The target is an SCP2 domain-containing protein from Pseudomonadota.

Target sequence: MKLAFASAAWVDEARRVLEDLVSTRGEAGRKFSVCERFTTAPTDVAPSGTAAWHFRIDGKSVTVGAGEIGDADVQITADYRATLPAARLVYTREILAARATQRAAAPPPGIKGDMTKAPPYLVELHNRLALVTV

Starting minibinder sequence: SPPGELTPRLERELRRALRESYLDARAEGEPLSDAQIEAKVDRFVSAIREGRGPPRFQLLVAAEEREERRRAR

Predicted starting complex, target first:
């Protein structure tokens, strides 16, 4: 069964996956949080037109919810439809490493905050969700 | 080999996966022609080559860099 990107059911699955990853691979004393918002979402996914969700990792515990939070370490904003193909894409380690060596002159649009403490298992979170996202 | 290079093999794999993802979007109702799919695949690959992937891709690159540092210890 496939789940509509960023729908309530998709967020429930994201919670299940994150709880598994964080309980297994979380590190005591480490905190990290992300909020994502996807504009121009279908009304059956988000009646307001913006689909949002977030998670807060605290050691081996995590909370996950629908909607925006204002204090996440990383804030992502992107167009829903433009994001969907990437949300379905499994990223291998080789693909994540295979980028130009050029240095970006400015931060990319649509992401704010300090990404340097991102837990490594976020790649697996993305990849597990990609397999079930429509 | 050193990280940071999109080899022809990796590019072919990425293009195939992207094409499949856009075909899934079409099957779900997005009005995409074959030509539009190829243009979107080209744009995505170009963005990756230039270090400008989608916002979540950037977060995942940071997560992978952290994992690489952990393994190196």
């Amino acid at each position: 069964m496939k789940l509509a990107f960023a729908s309530a059911a998709w967020v429930d699955e994201a919670r299940r996956v994150l709880e598994d990853l964080v309980s297994t691979r979380g590190e005591a004393g480490r905190k990290f949080s992300v909020c994502e918002r996807f504009t121009t979402a279908p009304t059956d996914v988000a009646p307001s037109g913006t689909a949002a969700w977030h998670f807060r990792i605290d050691g081996k515990s995590v909370t996950v919810g629908a909607g925006e939070i204002g204090d996440a370490d990383v804030q992502i904003t992107a167009d829903y439809r433009a994001t969907l193909p990437a949300a379905r894409l499994v990223y291998t380690r080789e693909i994540l490493a295979a980028r130009a060596t050029q240095r970006a002159a400015a931060p990319p649009p649509g992401i704010k905050g300090d990404m340097t403490k991102a837990p490594p298992y976020l790649v697996e979170l993305h990849n597990r969700l990609a397999l079930v996202t429509v | 080999s050193p990280p940071g290079e999109l080899t022809p093999r990796l590019e072919r794999e990425l293009r195939r996966a992207l094409r499949e993802s856009y075909l899934d979007a079409r099957a779900e109702g997005e009005p995409l022609s074959d030509a539009q799919i190829e243009a979107k695949v080209d744009r995505f690959v170009s963005a990756i080559r230039e270090g400008r992937g989608p916002p979540r891709f950037q977060l995942l690159v940071a997560a992978e860099e952290r994992e690489e540092r952990r393994r190196a210890r």

Every structure and outcome here comes from structure prediction, and no binding was measured.

## Step 1: A17P, A25Y, E65L

In the binder's first helix, Ala17 grazes target Leu89 and Ala25 grazes target Arg88; in its third, Glu65 hardly reaches target Arg99. With these replacements the design is more likely to bind, by the model, and becomes the reference. Pro17 rests on Leu89, while Tyr25 lies against target Arg81 and Pro85 and hydrogen-bonds to the Arg81 backbone. Leu65 finds no steady partner. Binder Ser21 loses its hydrogen bonds, but Asp24 and Glu28 gain salt bridges to Arg88 and Arg81, respectively. A better-seated first helix probably explains the gain.

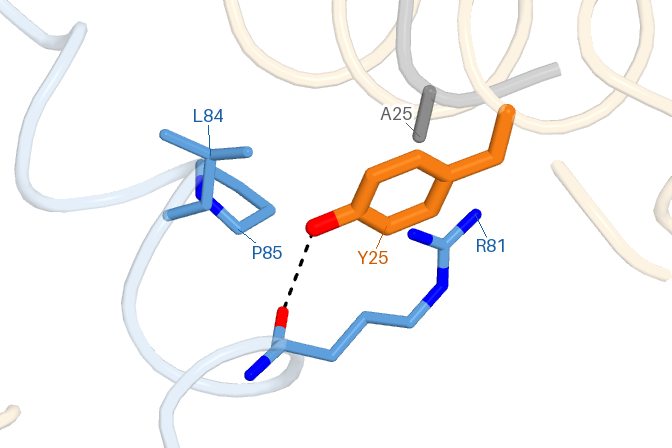
A25Y near target Arg81, Leu84 and Pro85, with the old side chain gray, the new one orange and target residues blue. In every panel, a dashed line is a polar contact in that particular model; the text goes by what most predictions agree on, which may be fewer bonds.

## Step 2: I48M, L60V

Binder Ile48, in the second helix, skims target Arg99, while Leu60, in the third, nestles among target Tyr91, Leu122, Val123 and His126. The model makes this variant far less likely to bind than the reference. Met48 stays marginal, and Val60 touches target Leu96 but loses Leu122. Valine may be too short for this largely hydrophobic pocket.

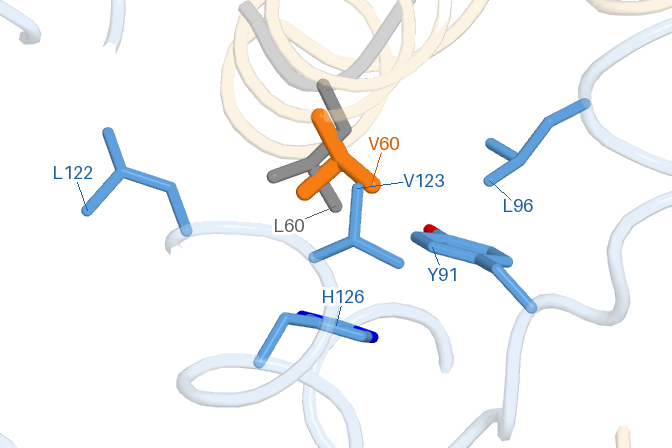
L60V among target Tyr91, Leu96, Leu122, Val123 and His126.

## Step 3: R9Q, P55T

Arg9, in the binder's first helix, pairs with target Glu94, and Pro55, opening the third, sits on target Ile76 and Gly110. Binding becomes less likely, by the model. Neutral Gln9 loses the salt bridge and Thr55 only brushes the surface; either loss could be responsible.

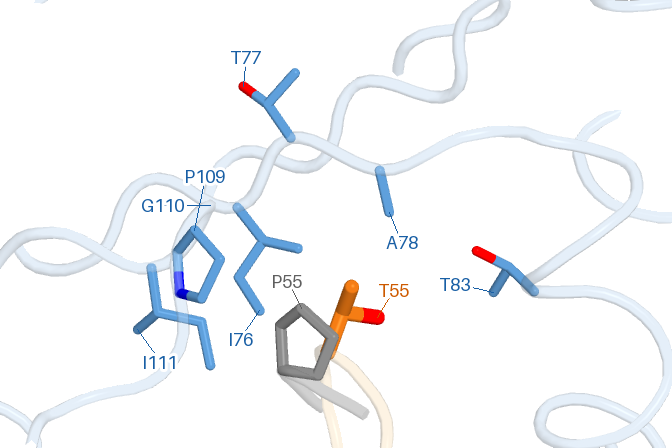
P55T near target Ile76, Thr77, Gly110 and Ile111.

## Step 4: R56F, A62V

In the binder's third helix, Arg56 forms a salt bridge with target Glu36 and a hydrogen bond with His126, while Ala62 touches target Met115. By the model, this pair is less likely to bind. Val62 keeps its contact, and Phe56 lies against target Glu36, Ile76 and His126. The ring probably cannot compensate for leaving Glu36 without its positive partner.

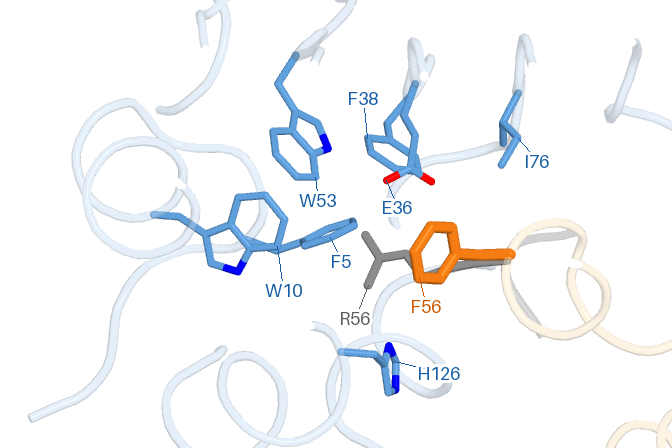
R56F beside target Glu36, Ile76 and His126.

## Step 5: P55W, V61I, E67Q

Along the binder's third helix, Pro55 contacts target Ile76 and Gly110, Val61 meets Arg99, and Glu67 meets Pro120. The resulting design is far less likely to bind, by the model. Ile61 and Gln67 keep those partners, whereas Trp55 spreads across target Glu36, Phe38, Ile76, Thr83 and Ile111. Despite that added contact, its bulk may unseat the helix.

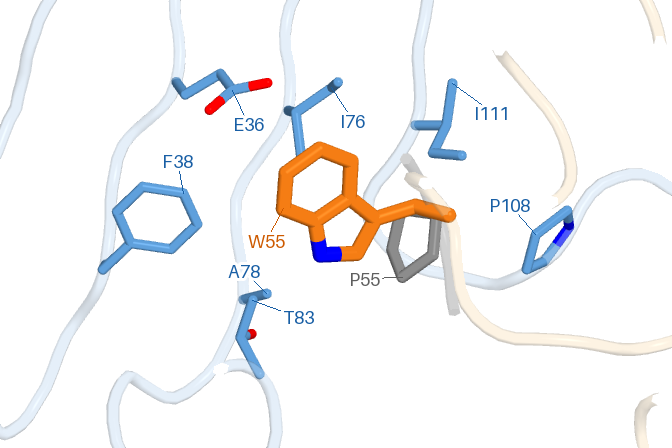
P55W among target Glu36, Phe38, Ile76, Thr83 and Ile111.

## Step 6: L14Q, L60A

Leu14, in the binder's first helix, lies on target Leu89 and Ile95, and Leu60 occupies its pocket. The model rates binding far less likely. Gln14 puts a polar group against the same greasy neighbours, and Ala60 no longer reaches target Leu122, Val123 or His126. Both replacements plausibly sacrifice hydrophobic burial.

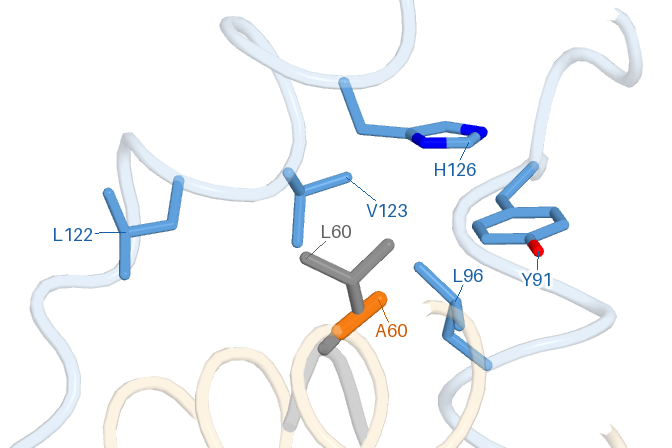
L60A with target Tyr91, Leu96, Leu122, Val123 and His126.

## Step 7: G4E, P54F, L65S

In the binder's loops, Gly4 grazes target Arg99 and Pro54 rests on target Ala86; Leu65 has no steady contact. This combination is less likely to bind, by the model. Yet Glu4 hydrogen-bonds through backbone with Arg99, Phe54 adds target Ala82, and Ser65 bonds to the backbone of target Ala100. These gains leave the decline unexplained, although binder Arg66 does lose target Thr116 and Lys117.

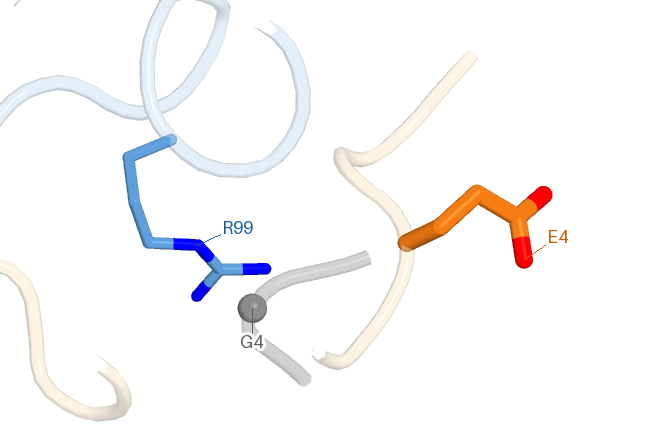
G4E beside target Arg99.

## Step 8: R49D, R56K

Binder Arg49, in the second helix, scarcely meets target Arg99, while Arg56 engages target Glu36 and His126. By the model, the variant is about as likely to bind as the reference, which stays. Asp49 gains a backbone hydrogen bond with Arg99, and Lys56 keeps the Glu36 salt bridge without contacting His126. This suggests that charge matters most at position 56.

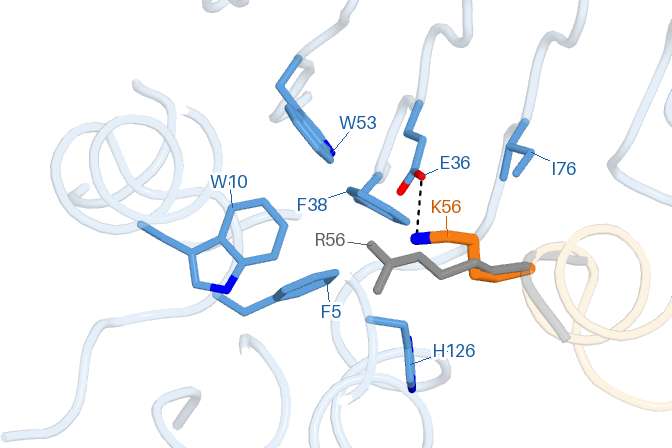
R56K near target Glu36 and His126.

## Step 9: P54N, R56H

The binder's loop residue Pro54 touches target Ala86, just ahead of Arg56 and its bridge to target Glu36. The model finds the pair less likely to bind. Asn54 makes only glancing contact. His56 hydrogen-bonds to target Glu36 and His126 but, being mostly neutral, forms no salt bridge, again pointing to charge.

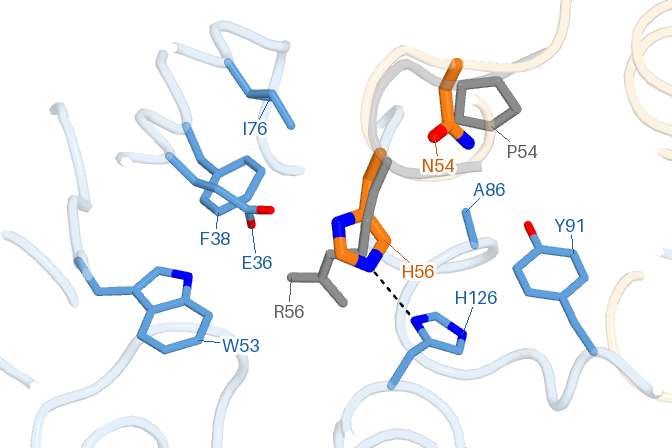
R56H and P54N near target Glu36, Ala86, Tyr91 and His126.

## Step 10: G53Y, R66Y

Binder Gly53, in a loop, has no lasting partner. Arg66, in the third helix, touches target Lys117 and bonds to the Thr116 backbone, close to the like-charged Arg30. Binding is far less likely, by the model. Tyr53 reaches target Arg99, and Tyr66 trades its old partners for packing and a hydrogen bond with Arg30. The contacts hardly explain so large a drop; perhaps the loop needs glycine's flexibility.

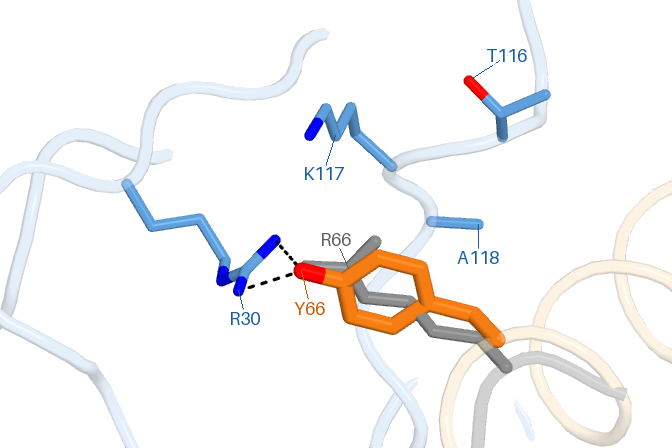
R66Y near target Arg30, Thr116 and Lys117.

## Step 11: E50W, F57Y

Glu50, in the binder's second helix, makes no steady contact, and Phe57, in the third, lies against target Tyr91 and Leu96. The design is more likely to bind, by the model, and takes over as the reference. Trp50 reaches target Gln102, while Tyr57 preserves the aromatic packing. The added surface may help, though the credit cannot be divided.

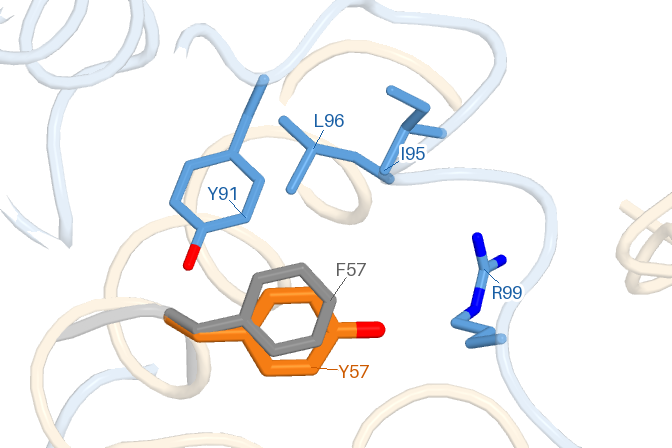
F57Y among target Tyr91, Ile95, Leu96 and Arg99.

## Step 12: E28Q, R49W, R71K

Binder Glu28, in the first helix, pairs with target Arg81; Arg49 grazes target Ala100; and Arg71, in the third helix, sits near target Arg93. Against the new reference, the model judges this variant less likely to bind. Gln28 loses the salt bridge, Trp49 only skims the target, and Lys71 retains the repulsion. The missing bridge is a plausible cause.

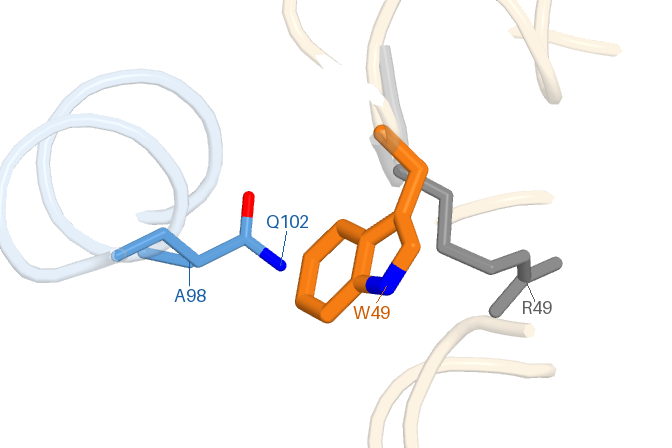
R49W near target Ala98 and Gln102.

## Step 13: F44K, P55N

Phe44, in the binder's second helix, covers target Ala86 and Leu89, and Pro55 contacts target Ile76, Gly110 and Ile111. These replacements leave the design less likely to bind, by the model. Lys44 hydrogen-bonds to the target backbone at Ala82, and Asn55 at Thr77 and Gly110. Those bonds probably cannot repay the lost packing on Ala86, Leu89 and Ile76.

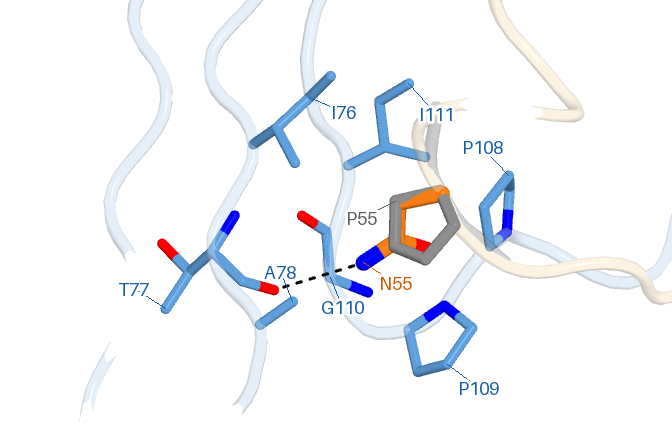
P55N near target Ile76, Thr77, Gly110 and Ile111.

## Step 14: Y25L, L60I, R66A

Binder Tyr25 engages target Arg81, Leu84 and Pro85, Leu60 fills its pocket, and Arg66 touches target Lys117. The model makes binding less likely. Leu25 loses Arg81, Ile60 loses target Tyr91 and Leu122, and Ala66 meets target Pro120 instead. Isoleucine matches leucine in size, so its branching may fit poorly, although the lost tyrosine could matter equally.

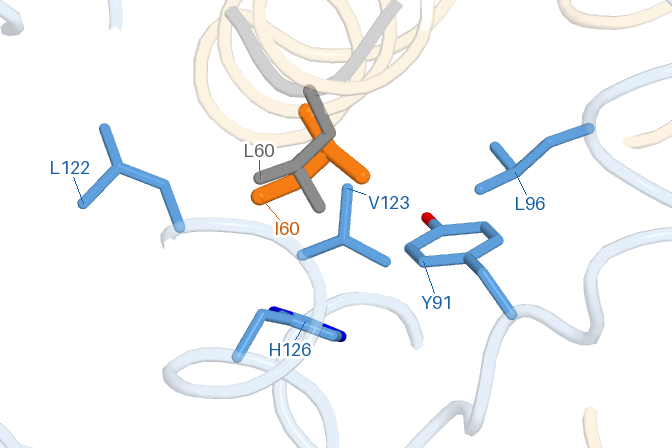
L60I among target Tyr91, Leu96, Leu122, Val123 and His126.

## Step 15: G4P, W50E, Q58S

Binder Gly4 shares a backbone hydrogen bond with target Ala97, Trp50 touches Gln102, and Gln58, in the third helix, contacts Pro108 and Met115. By the model, this design is less likely to bind. Ser58 keeps its partners, but Glu50 loses Gln102. Pro4, which has no amide hydrogen, rests on target Ala97 and Ala98 without the bond. Either loss may contribute.

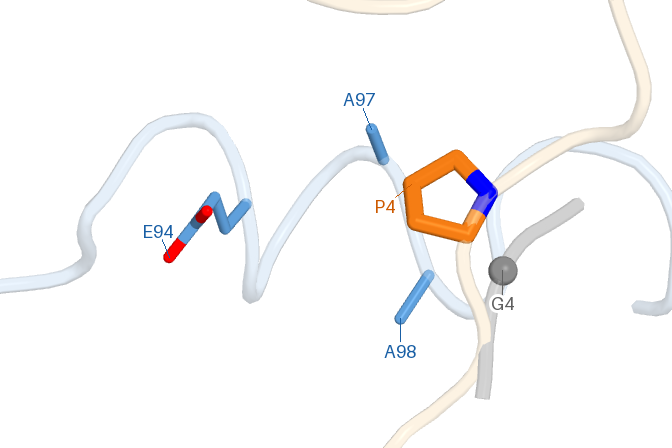
G4P near target Glu94, Ala97 and Ala98.

## Step 16: E28N, L60M, A63V

Binder Glu28 bridges to target Arg81, Leu60 sits in its pocket, and Ala63, a turn further along, touches target Ala118. The variant comes out less likely to bind, by the model. Asn28 disengages, Met60 loses target His126, and Val63 shifts to target Pro120 and Val123. As in step 12, losing the Arg81 bridge may be costly.

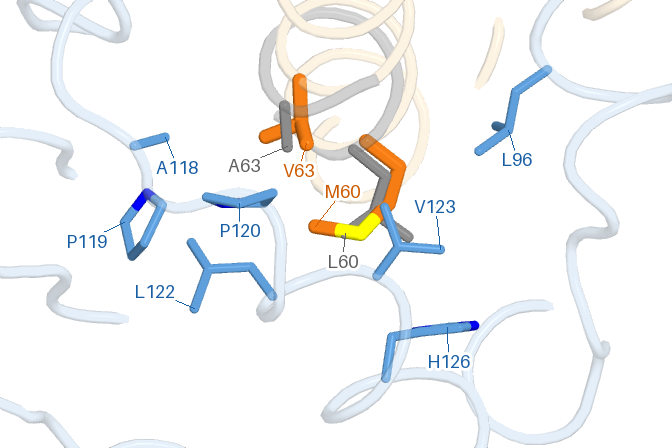
L60M and A63V near target Ala118, Pro120, Val123 and His126.

## Step 17: Y25R, L60M

Binder Tyr25 lies across target Arg81, Leu84 and Pro85, while Leu60 contacts Leu96 and the rest of its pocket. The model rates this pair far less likely to bind. Arg25 brings positive charge beside Arg81, whose bridge to binder Glu28 disappears, and Met60 loses Leu96. Since Met60 accompanied a smaller decline in step 16, repulsion probably adds to the damage.

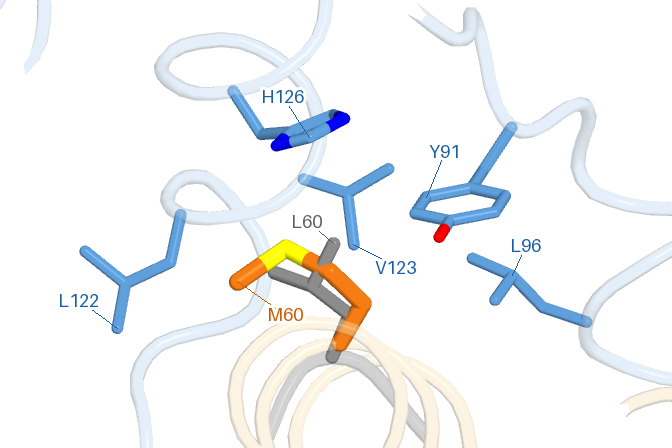
L60M among target Tyr91, Leu96, Leu122, Val123 and His126.

## Step 18: L65I, R66L

In the binder's third helix, Leu65 now touches target Arg99, and Arg66 contacts Lys117 near Arg30. The likelihood of binding is essentially unchanged, by the model, and the reference stands. Ile65 keeps Arg99, and Leu66 moves to target Thr116, so arginine appears dispensable here. Binder Trp50 also loses target Gln102, suggesting that this contact is not essential.

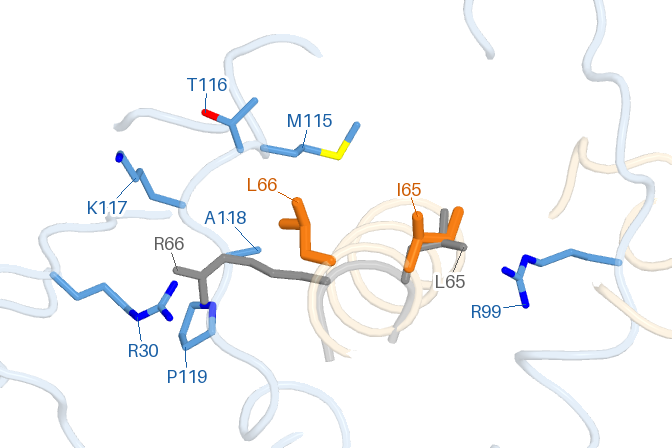
R66L and L65I near target Arg30, Arg99, Thr116 and Lys117.

## The final design

The best design is that of step 11, carrying A17P, A25Y, E50W, F57Y and E65L. By the model, it is far more likely to bind than the starting design, and its interface is predicted with confidence.

Final sequence: SPPGELTPRLERELRRPLRESYLDYRAEGEPLSDAQIEAKVDRFVSAIRWGRGPPRYQLLVAAELREERRRAR

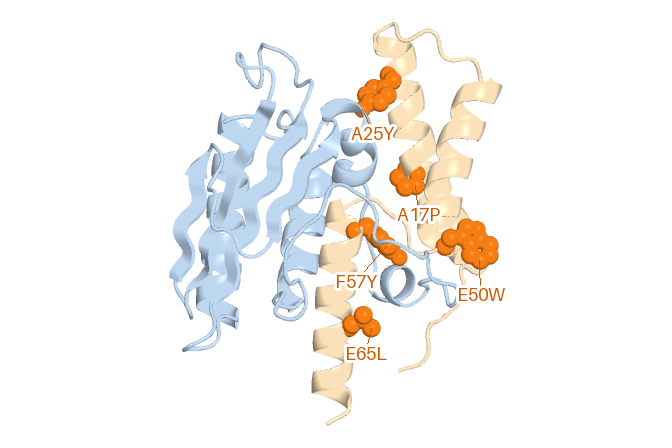
The final complex, with the target pale blue, the binder pale orange and side chains that differ from the start as orange spheres.

## What this target wants

Because the replacements came in groups, individual preferences remain inferences. The predictions favor a third helix anchored by Leu60 among target Tyr91, Leu96, Leu122, Val123 and His126, flanked by hydrophobic Leu59 and an aromatic residue at 57. Position 56 does best with arginine or lysine facing target Glu36, and positions 54 and 55 with proline.

Elsewhere, they favor hydrophobic Leu14, Pro17 and Phe44 around target Leu89, Tyr25 over Arg81 and Pro85, and Glu28 paired with Arg81. Binder positions 65 and 66 tolerate isoleucine and leucine, respectively.

The predictions argue against shrinking or reshaping Leu60, putting positive charge beside target Arg81, replacing the binder's glycines at 4 and 53, and trading hydrophobic packing or salt bridges for extra hydrogen bonds.